# Editing a minibinder against a hemerythrin-like protein

A tyrosine flanked by glutamates marked the largely helical binding site on the target, a hemerythrin-like domain-containing protein from Nitrosomonadales.

Target sequence: MIEYFAGGMMELEWSEQLSVGNETIDSEHRNVLKVINEVESAIRAKDSSNLPRLLEQLEDCVGVHFADEEQIAQAIGFDFTHNKLEHQYVQNELRHMREELVAGNGSWSESAALHYSYFLSEWMIEHILQEDMLMKPALQTYPYDFKPG

Starting minibinder, 83 residues: MIKFPARKFSKEELEEILEAFSRFLGDAIPKDRLEDLFAFAAQDDERGAERFARRFGRLVFRYQDRLTEEQLEELKRLFNRRN

Predicted complex (target, then binder):
């Protein structure tokens, strides 16, 4: 037996408390959050015409974001071991989302759709509030608009 | 969603869990999902244990329709077992 919160998902809205103290990372977090919210809305509406495009958009923006995070973490000397594992996990899950959607001609089974909705919601919380927030103390010793060399 | 409390596992416990997933699901579960799951457990720290517990629960939820009630209870037992 599996229990859900009302609606089956949690949404995360941007606020200043989510800032990790870096302009590039914060901007990318806002964009990823926006696209995740669009994907979750399309899942809920069973919008098979837009969902493939939104997943491609999500996969692309997450890929850019992960590459930028790794460069910044390297430049500031932050231990990125757990973040690399998280990045591989997330990229594999996003690929499975897209491949399974294509195999299902624009739709997933109900259990797959719920799994992916929970994945997106829980990952955003883990990523923004837990993993990337660990970089905040180090990032605060750099200018907000710091970019690696 | 199926929730599990974070804890650290011995190598032997992880091998039992991996064997059970492989035996119960076979080709239904992609190998990279299992590899990703156990990579978090291999970190042997609190962050890895938290990720393993969360990902374990998500995978059990994802594949619950491919598991008998007995198999589902065995996976739960293996996670919660104390040695």
């Amino acid at each position: 037996m599996i229990e859900y919160f009302a609606g089956g998902m949690m949404e995360l809205e941007w606020s200043e408390q989510l800032s990790v103290g870096n302009e590039t990372i914060d901007s990318e977090h806002r964009n990823v959050l926006k696209v995740i919210n669009e994907v979750e809305s399309a899942i809920r509406a069973k919008d098979s015409s837009n969902l493939p495009r939104l997943l491609e958009q999500l996969e692309d923006c997450v890929g850019v974001h992960f590459a930028d995070e790794e460069q910044i973490a390297q430049a500031i000397g932050f231990d990125f071991t757990h973040n690399k594992l998280e990045h591989q996990y997330v990229q594999n899950e996003l690929r499975h989302m897209r491949e399974e959607l294509v195999a299902g001609n624009g739709s997933w089974s109900e259990s797959a759709a719920l799994h992916y909705s929970y994945f997106l919601s829980e990952w955003m919380i883990e990523h923004i509030l837990q993993e990337d927030m660990l970089m905040k103390p180090a990032l605060q010793t750099y200018p907000y608009d710091f970019k690696p060399g | 969603m199926i929730k599990f409390p974070a804890r650290k596992f011995s190598k032997e416990e992880l091998e039992e869990i991996l064997e059970a997933f492989s035996r119960f699901l076979g080709d239904a579960i992609p190998k990279d999902r299992l590899e990703d799951l156990f990579a978090f457990a291999a970190q042997d720290d609190e962050r890895g244990a938290e990720r393993f517990a969360r990902r374990f629960g998500r995978l059990v939820f994802r594949y619950q329709d491919r598991l008998t009630e007995e198999q589902l209870e065995e996976l739960k037992r293996l996670f919660n077992r104390r040695n």

All structures and outcomes here were predicted rather than measured, and real binding may differ. Each variant was made from, and compared with, the best design so far, called the parent.

## The edge around target His96 and Glu100

The first variant was D32I/R62L. Binder Asp32 had formed a salt bridge with target Arg95, hydrogen-bonded to His96 and touched Asn92; binder Arg62 had paired with target Glu100 and rested against Ala112 and His115. Our model estimated that these edits greatly diminished binding. No reliable pose emerged, so neither the new contacts nor each edit's share could be judged.

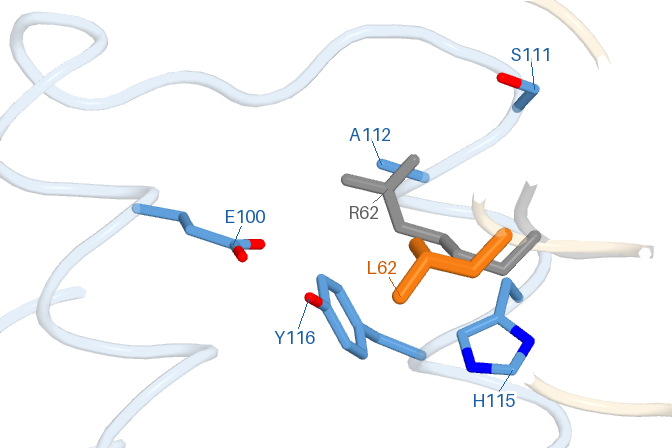
R62L near target Glu100, Ala112 and His115, with the old side chain gray, the new one orange and target residues blue. The close-ups each come from a single predicted structure, whose polar contacts are dashed; some don't hold up in repeat predictions, and the text doesn't count them.

I2W/D32L changed binder Asp32 again, along with Ile2, a loop residue without a steady partner. Predicted binding fell sharply. Trp2 found no lasting contact, and Leu32 touched only target Asn92, suggesting that a hydrocarbon could not replace the carboxylate's polar bonds.

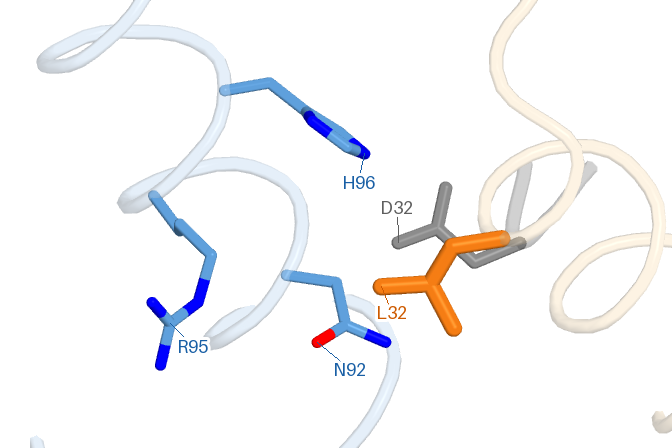
D32L beside target Asn92, Arg95 and His96.

## The glutamates facing binder helix 3

Next came R51K/R54K, where binder Arg51 had paired with target Glu86 and Glu131, and binder Arg54 with target Glu126. The result was a tighter predicted binder and became the parent. The lysines kept those salt bridges, while binder Lys51 and Arg58 also reached target Glu126. Lysine's compact charged tip may have fitted this acidic cluster better.

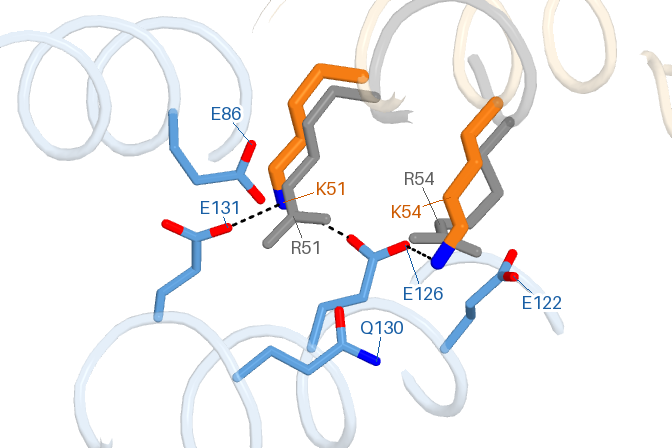
R51K/R54K among target Glu86, Glu126 and Glu131.

Consider G48P/K51R, which replaced a glycine that had grazed target His82 and the lysine in that cluster. It hurt predicted binding. Pro48 made no steady contact, and Arg51 reached target Gln130 but not Glu126. Binder Asp45 also lost its hydrogen bond to target His82, so proline may have disturbed the nearby backbone.

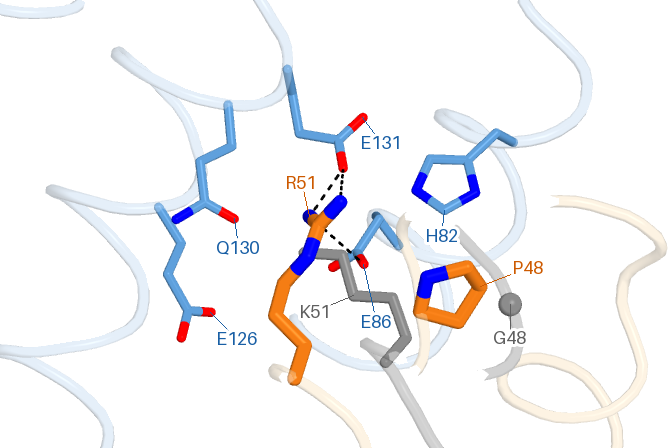
G48P/K51R with target His82, Glu86, Glu126, Gln130 and Glu131.

E50K/R62P altered binder Glu50, which had no steady partner, and Arg62, the partner of target Glu100. The model estimated a large loss of binding. Lys50 stayed unengaged, and Pro62 touched only target His115. Proline removed a salt bridge and, lacking a backbone amide hydrogen, probably strained the helix.

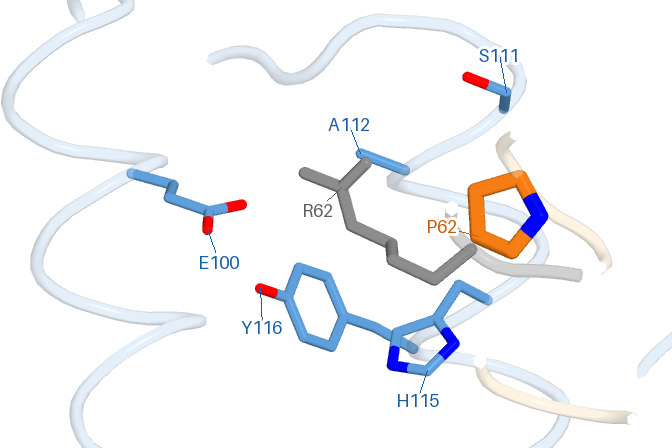
R62P near target Glu100, Ala112 and His115.

In G48Q/R58N, the glycine near target His82 changed together with binder Arg58, which had bonded to target Tyr89, Glu122 and Glu126. Modelled binding diminished. Gln48 only brushed the surface, while Asn58 hydrogen-bonded to target His115 and lay against Tyr118. These neutral contacts apparently did not repay the lost charge pairing.

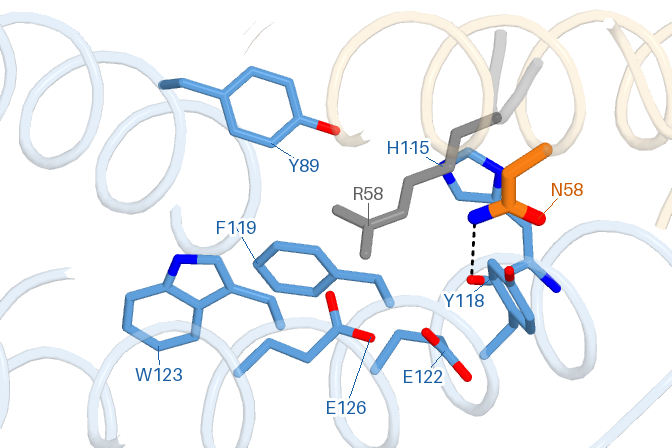
R58N with target Tyr89, His115, Tyr118, Glu122 and Glu126.

## Target Tyr89 and its charged surroundings

F40T/R55L/R58E edited binder residues around target Tyr89. Phe40 had also covered target Leu85 and Glu86, while the arginines had paired with nearby glutamates. This variant was predicted to bind far more loosely than the parent. Thr40 lost contact; Leu55 and Glu58 still met target Tyr89, with Glu58 also reaching target Tyr118 and Trp123. Removing positive charge and adding negative charge opposite an acidic surface was the likely cost.

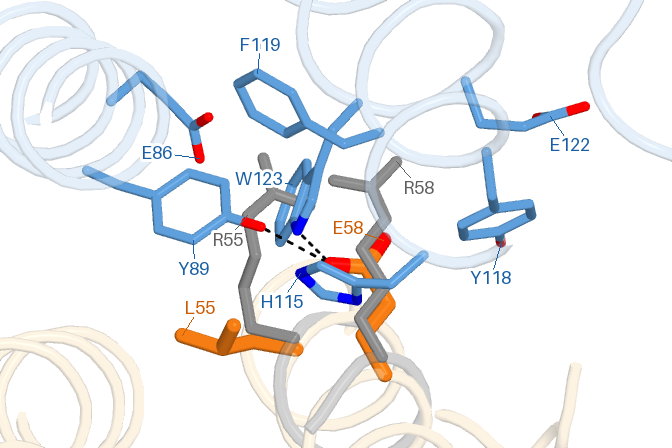
R55L/R58E around target Glu86, Tyr89, Glu122 and Trp123.

Take D32Y/K54E, which replaced the binder's salt-bridge partners for target Arg95 and Glu126, respectively. It badly hurt computed binding. Tyr32 kept contact with target Asn92 and His96 but not Arg95. Glu54 sat close to target Glu122 and Glu126, which probably repelled it, and neighboring salt bridges disappeared.

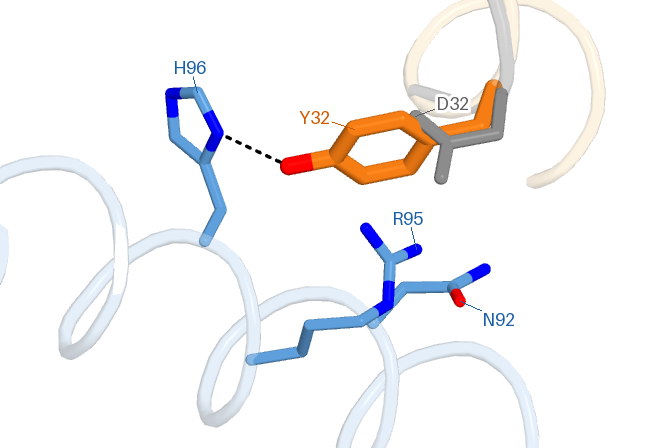
D32Y beside target Asn92, Arg95 and His96.

R33Q/K51R changed binder Lys51, in the acidic cluster, and Arg33, which had engaged target Glu93, His96, Glu100 and Tyr116. Our model estimated weaker binding. Gln33 retained only a hydrogen bond to target Glu93 and contact with His96, while binder Arg51 again exchanged target Glu126 for Gln130. Either edit could have been responsible.

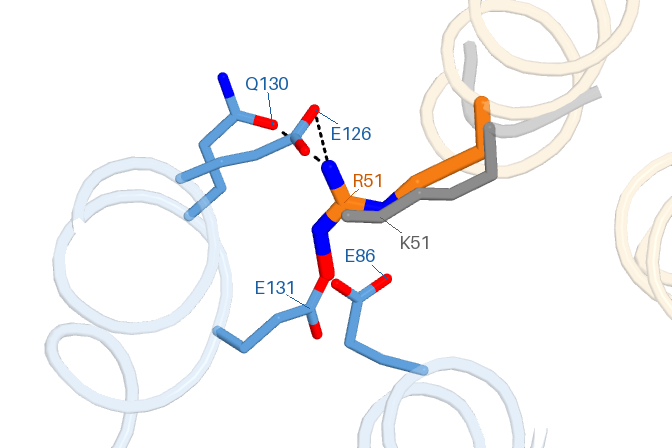
K51R among target Glu86, Glu126, Gln130 and Glu131.

With M1I/K51H, the same lysine changed alongside binder Met1, which had rested on target Tyr118. Expected binding declined. Ile1 merely skimmed that ring, and His51 contacted only target Glu131. Histidine, usually uncharged at neutral pH, was plausibly a poor substitute among carboxylates.

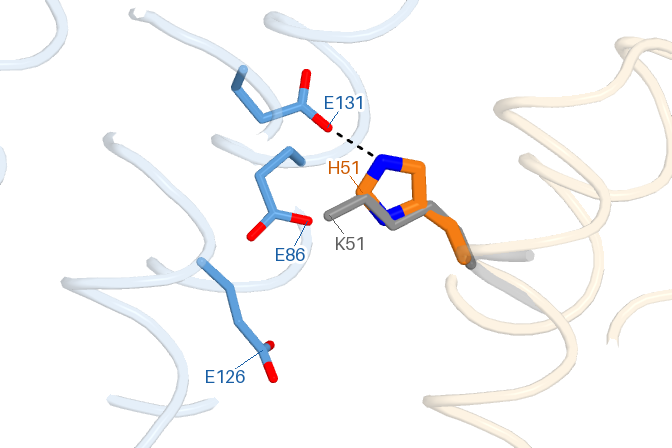
K51H with target Glu86, Glu126 and Glu131.

## The flanks at target Leu85 and Glu122

F40A/Q43L lay in binder helix 2, where Phe40 had covered target Leu85, Glu86 and Tyr89, and Gln43 had touched target His82 and Leu85. The variant was modelled as a tighter binder and became the parent. Ala40 made no steady contact, Leu43 settled against target Leu85, and binder Arg47 reached target Leu134. Pairing the leucines may have helped, though neither edit was tested alone. Binder Lys51 and Arg55 let go of target Glu126, so those bridges appeared dispensable here.

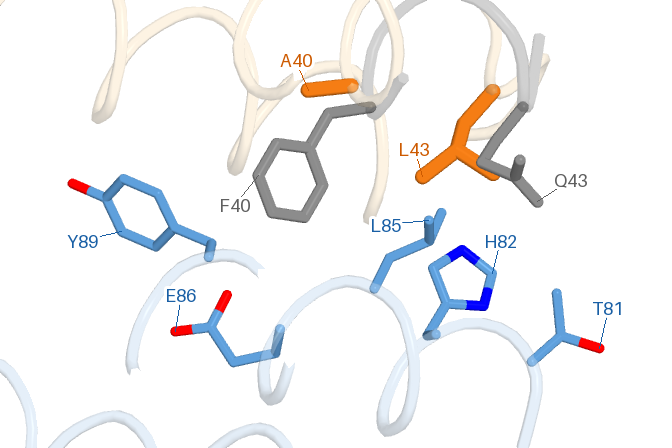
F40A/Q43L near target His82, Leu85, Glu86 and Tyr89.

Now consider K3R/F21I/K31E, in the binder's opening loop, helix 1 and helix 2, at positions without steady target contacts. It helped predicted binding, and all three edits passed into the new parent. Arg3 formed a salt bridge with target Glu122, and binder Asp65 gained a hydrogen bond to target Ser111. Arginine's reach offered a plausible explanation, although Ile21 and Glu31, still off the interface, could have acted indirectly.

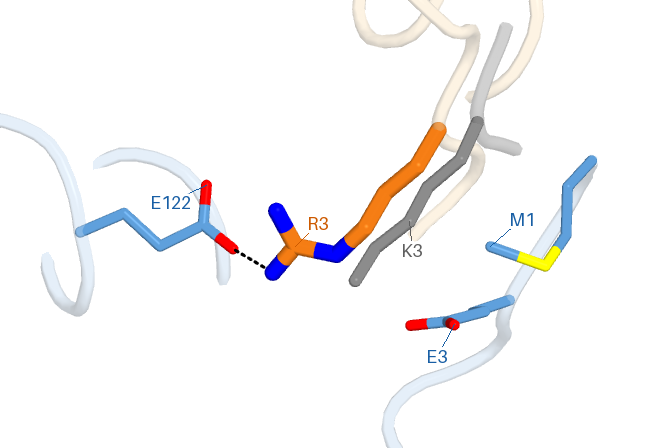
K3R with target Met1, Glu3 and Glu122.

## The target helix from His82 to Asn92

R3T/D36T/D45Y replaced that new partner of target Glu122 and the binder aspartates hydrogen-bonded to target Asn92 and His82, respectively. The model estimated much weaker binding. Thr3 and Tyr45 had no lasting contacts, Thr36 touched target Asn92 without the hydrogen bond, and the binder shifted. The lost polar bonds may together have held it in position.

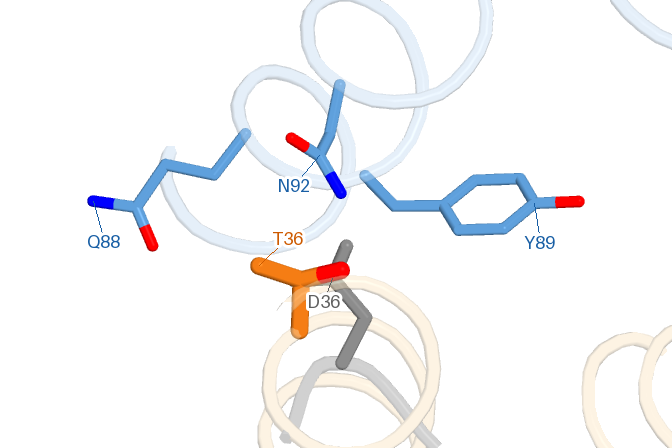
D36T beside target Gln88, Tyr89 and Asn92.

L18K/R55G changed binder Leu18, off the interface in helix 1, and Arg55, which had paired with target Glu86 and leaned on Tyr89. Predicted binding dropped. Neither new residue engaged the target. Glycine offered neither charge nor side-chain packing and may also have loosened helix 3.

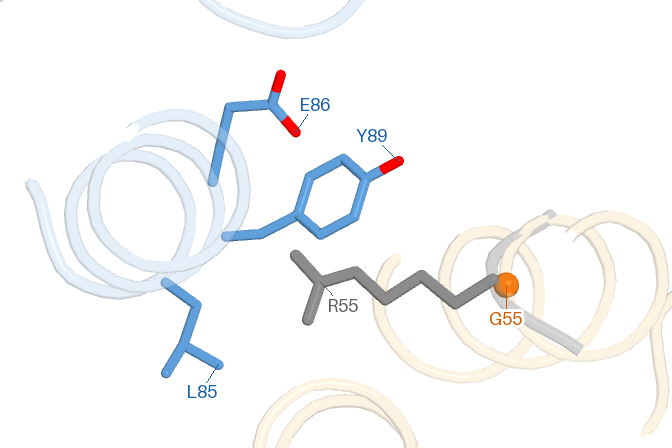
R55G near target Leu85, Glu86 and Tyr89.

## The patch around target His115

In D36S/F61M/Q64K, binder Asp36 had contacted target Tyr89 and Asn92; binder Phe61 had nestled among target Tyr4, Leu114, His115 and Tyr118; and binder Gln64 had hydrogen-bonded to target Tyr4. The result was a far looser predicted binder. Ser36 hardly reached its partners, Met61 kept only target Leu114 and Tyr118, and Lys64 disengaged. Lost aromatic packing and hydrogen bonds may both have mattered.

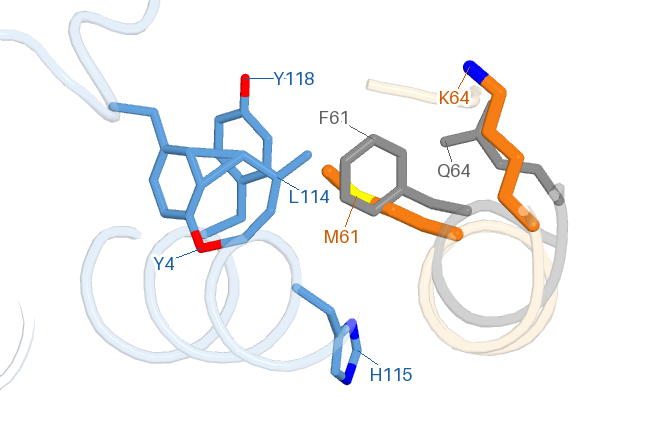
F61M/Q64K with target Tyr4, Leu114, His115 and Tyr118.

Take P30W/R62T, at a binder loop proline that had touched target His96 and the arginine spanning target Glu100, Ser111, Ala112 and His115. It severely hurt modelled binding. Trp30 lay against target His96 and Glu100, while Thr62 held only target His115. Binder Arg33 also lost target Glu100, and leaving that acid unpaired beside a bulky ring was probably costly.

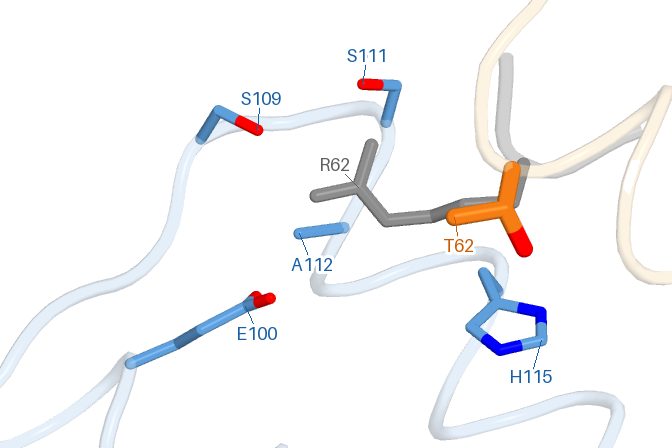
R62T near target Glu100, Ser111, Ala112 and His115.

## The whole interface

The best design carried K3R/F21I/K31E/F40A/Q43L/R51K/R54K and was predicted to bind far better than the start.

Final sequence: MIRFPARKFSKEELEEILEAISRFLGDAIPEDRLEDLFAAAALDDERGAEKFAKRFGRLVFRYQDRLTEEQLEELKRLFNRRN

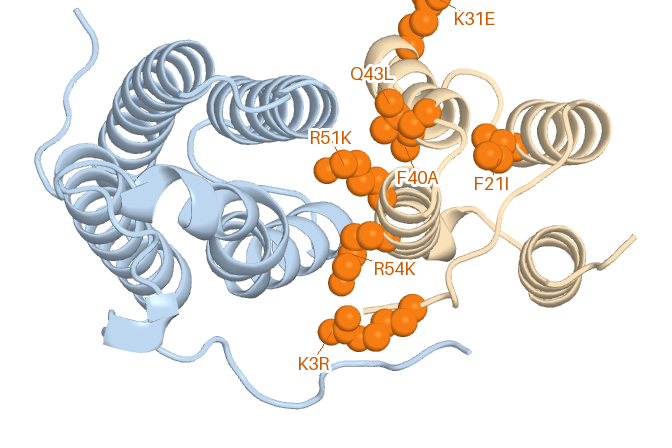
The final complex, with the target pale blue, the binder pale orange and side chains differing from the start as orange spheres.

The predictions favored positive binder side chains facing the target's glutamates: lysine at 51 and 54, and arginine at 3, 33, 47, 55, 58 and 62. They also favored aspartate at 32 for target Arg95 and His96, and at 36 and 45 for hydrogen bonds. For packing, the preferred binder set Leu43 against target Leu85 and Phe61 in the patch around target Leu114, while alanine sufficed at 40.

Variants were predicted to fare worse when they neutralized or reversed those charges, put proline into helix 3, or gave up the ring at 61. Because edits always came in groups, these preferences were firmer as a pattern than for any single position.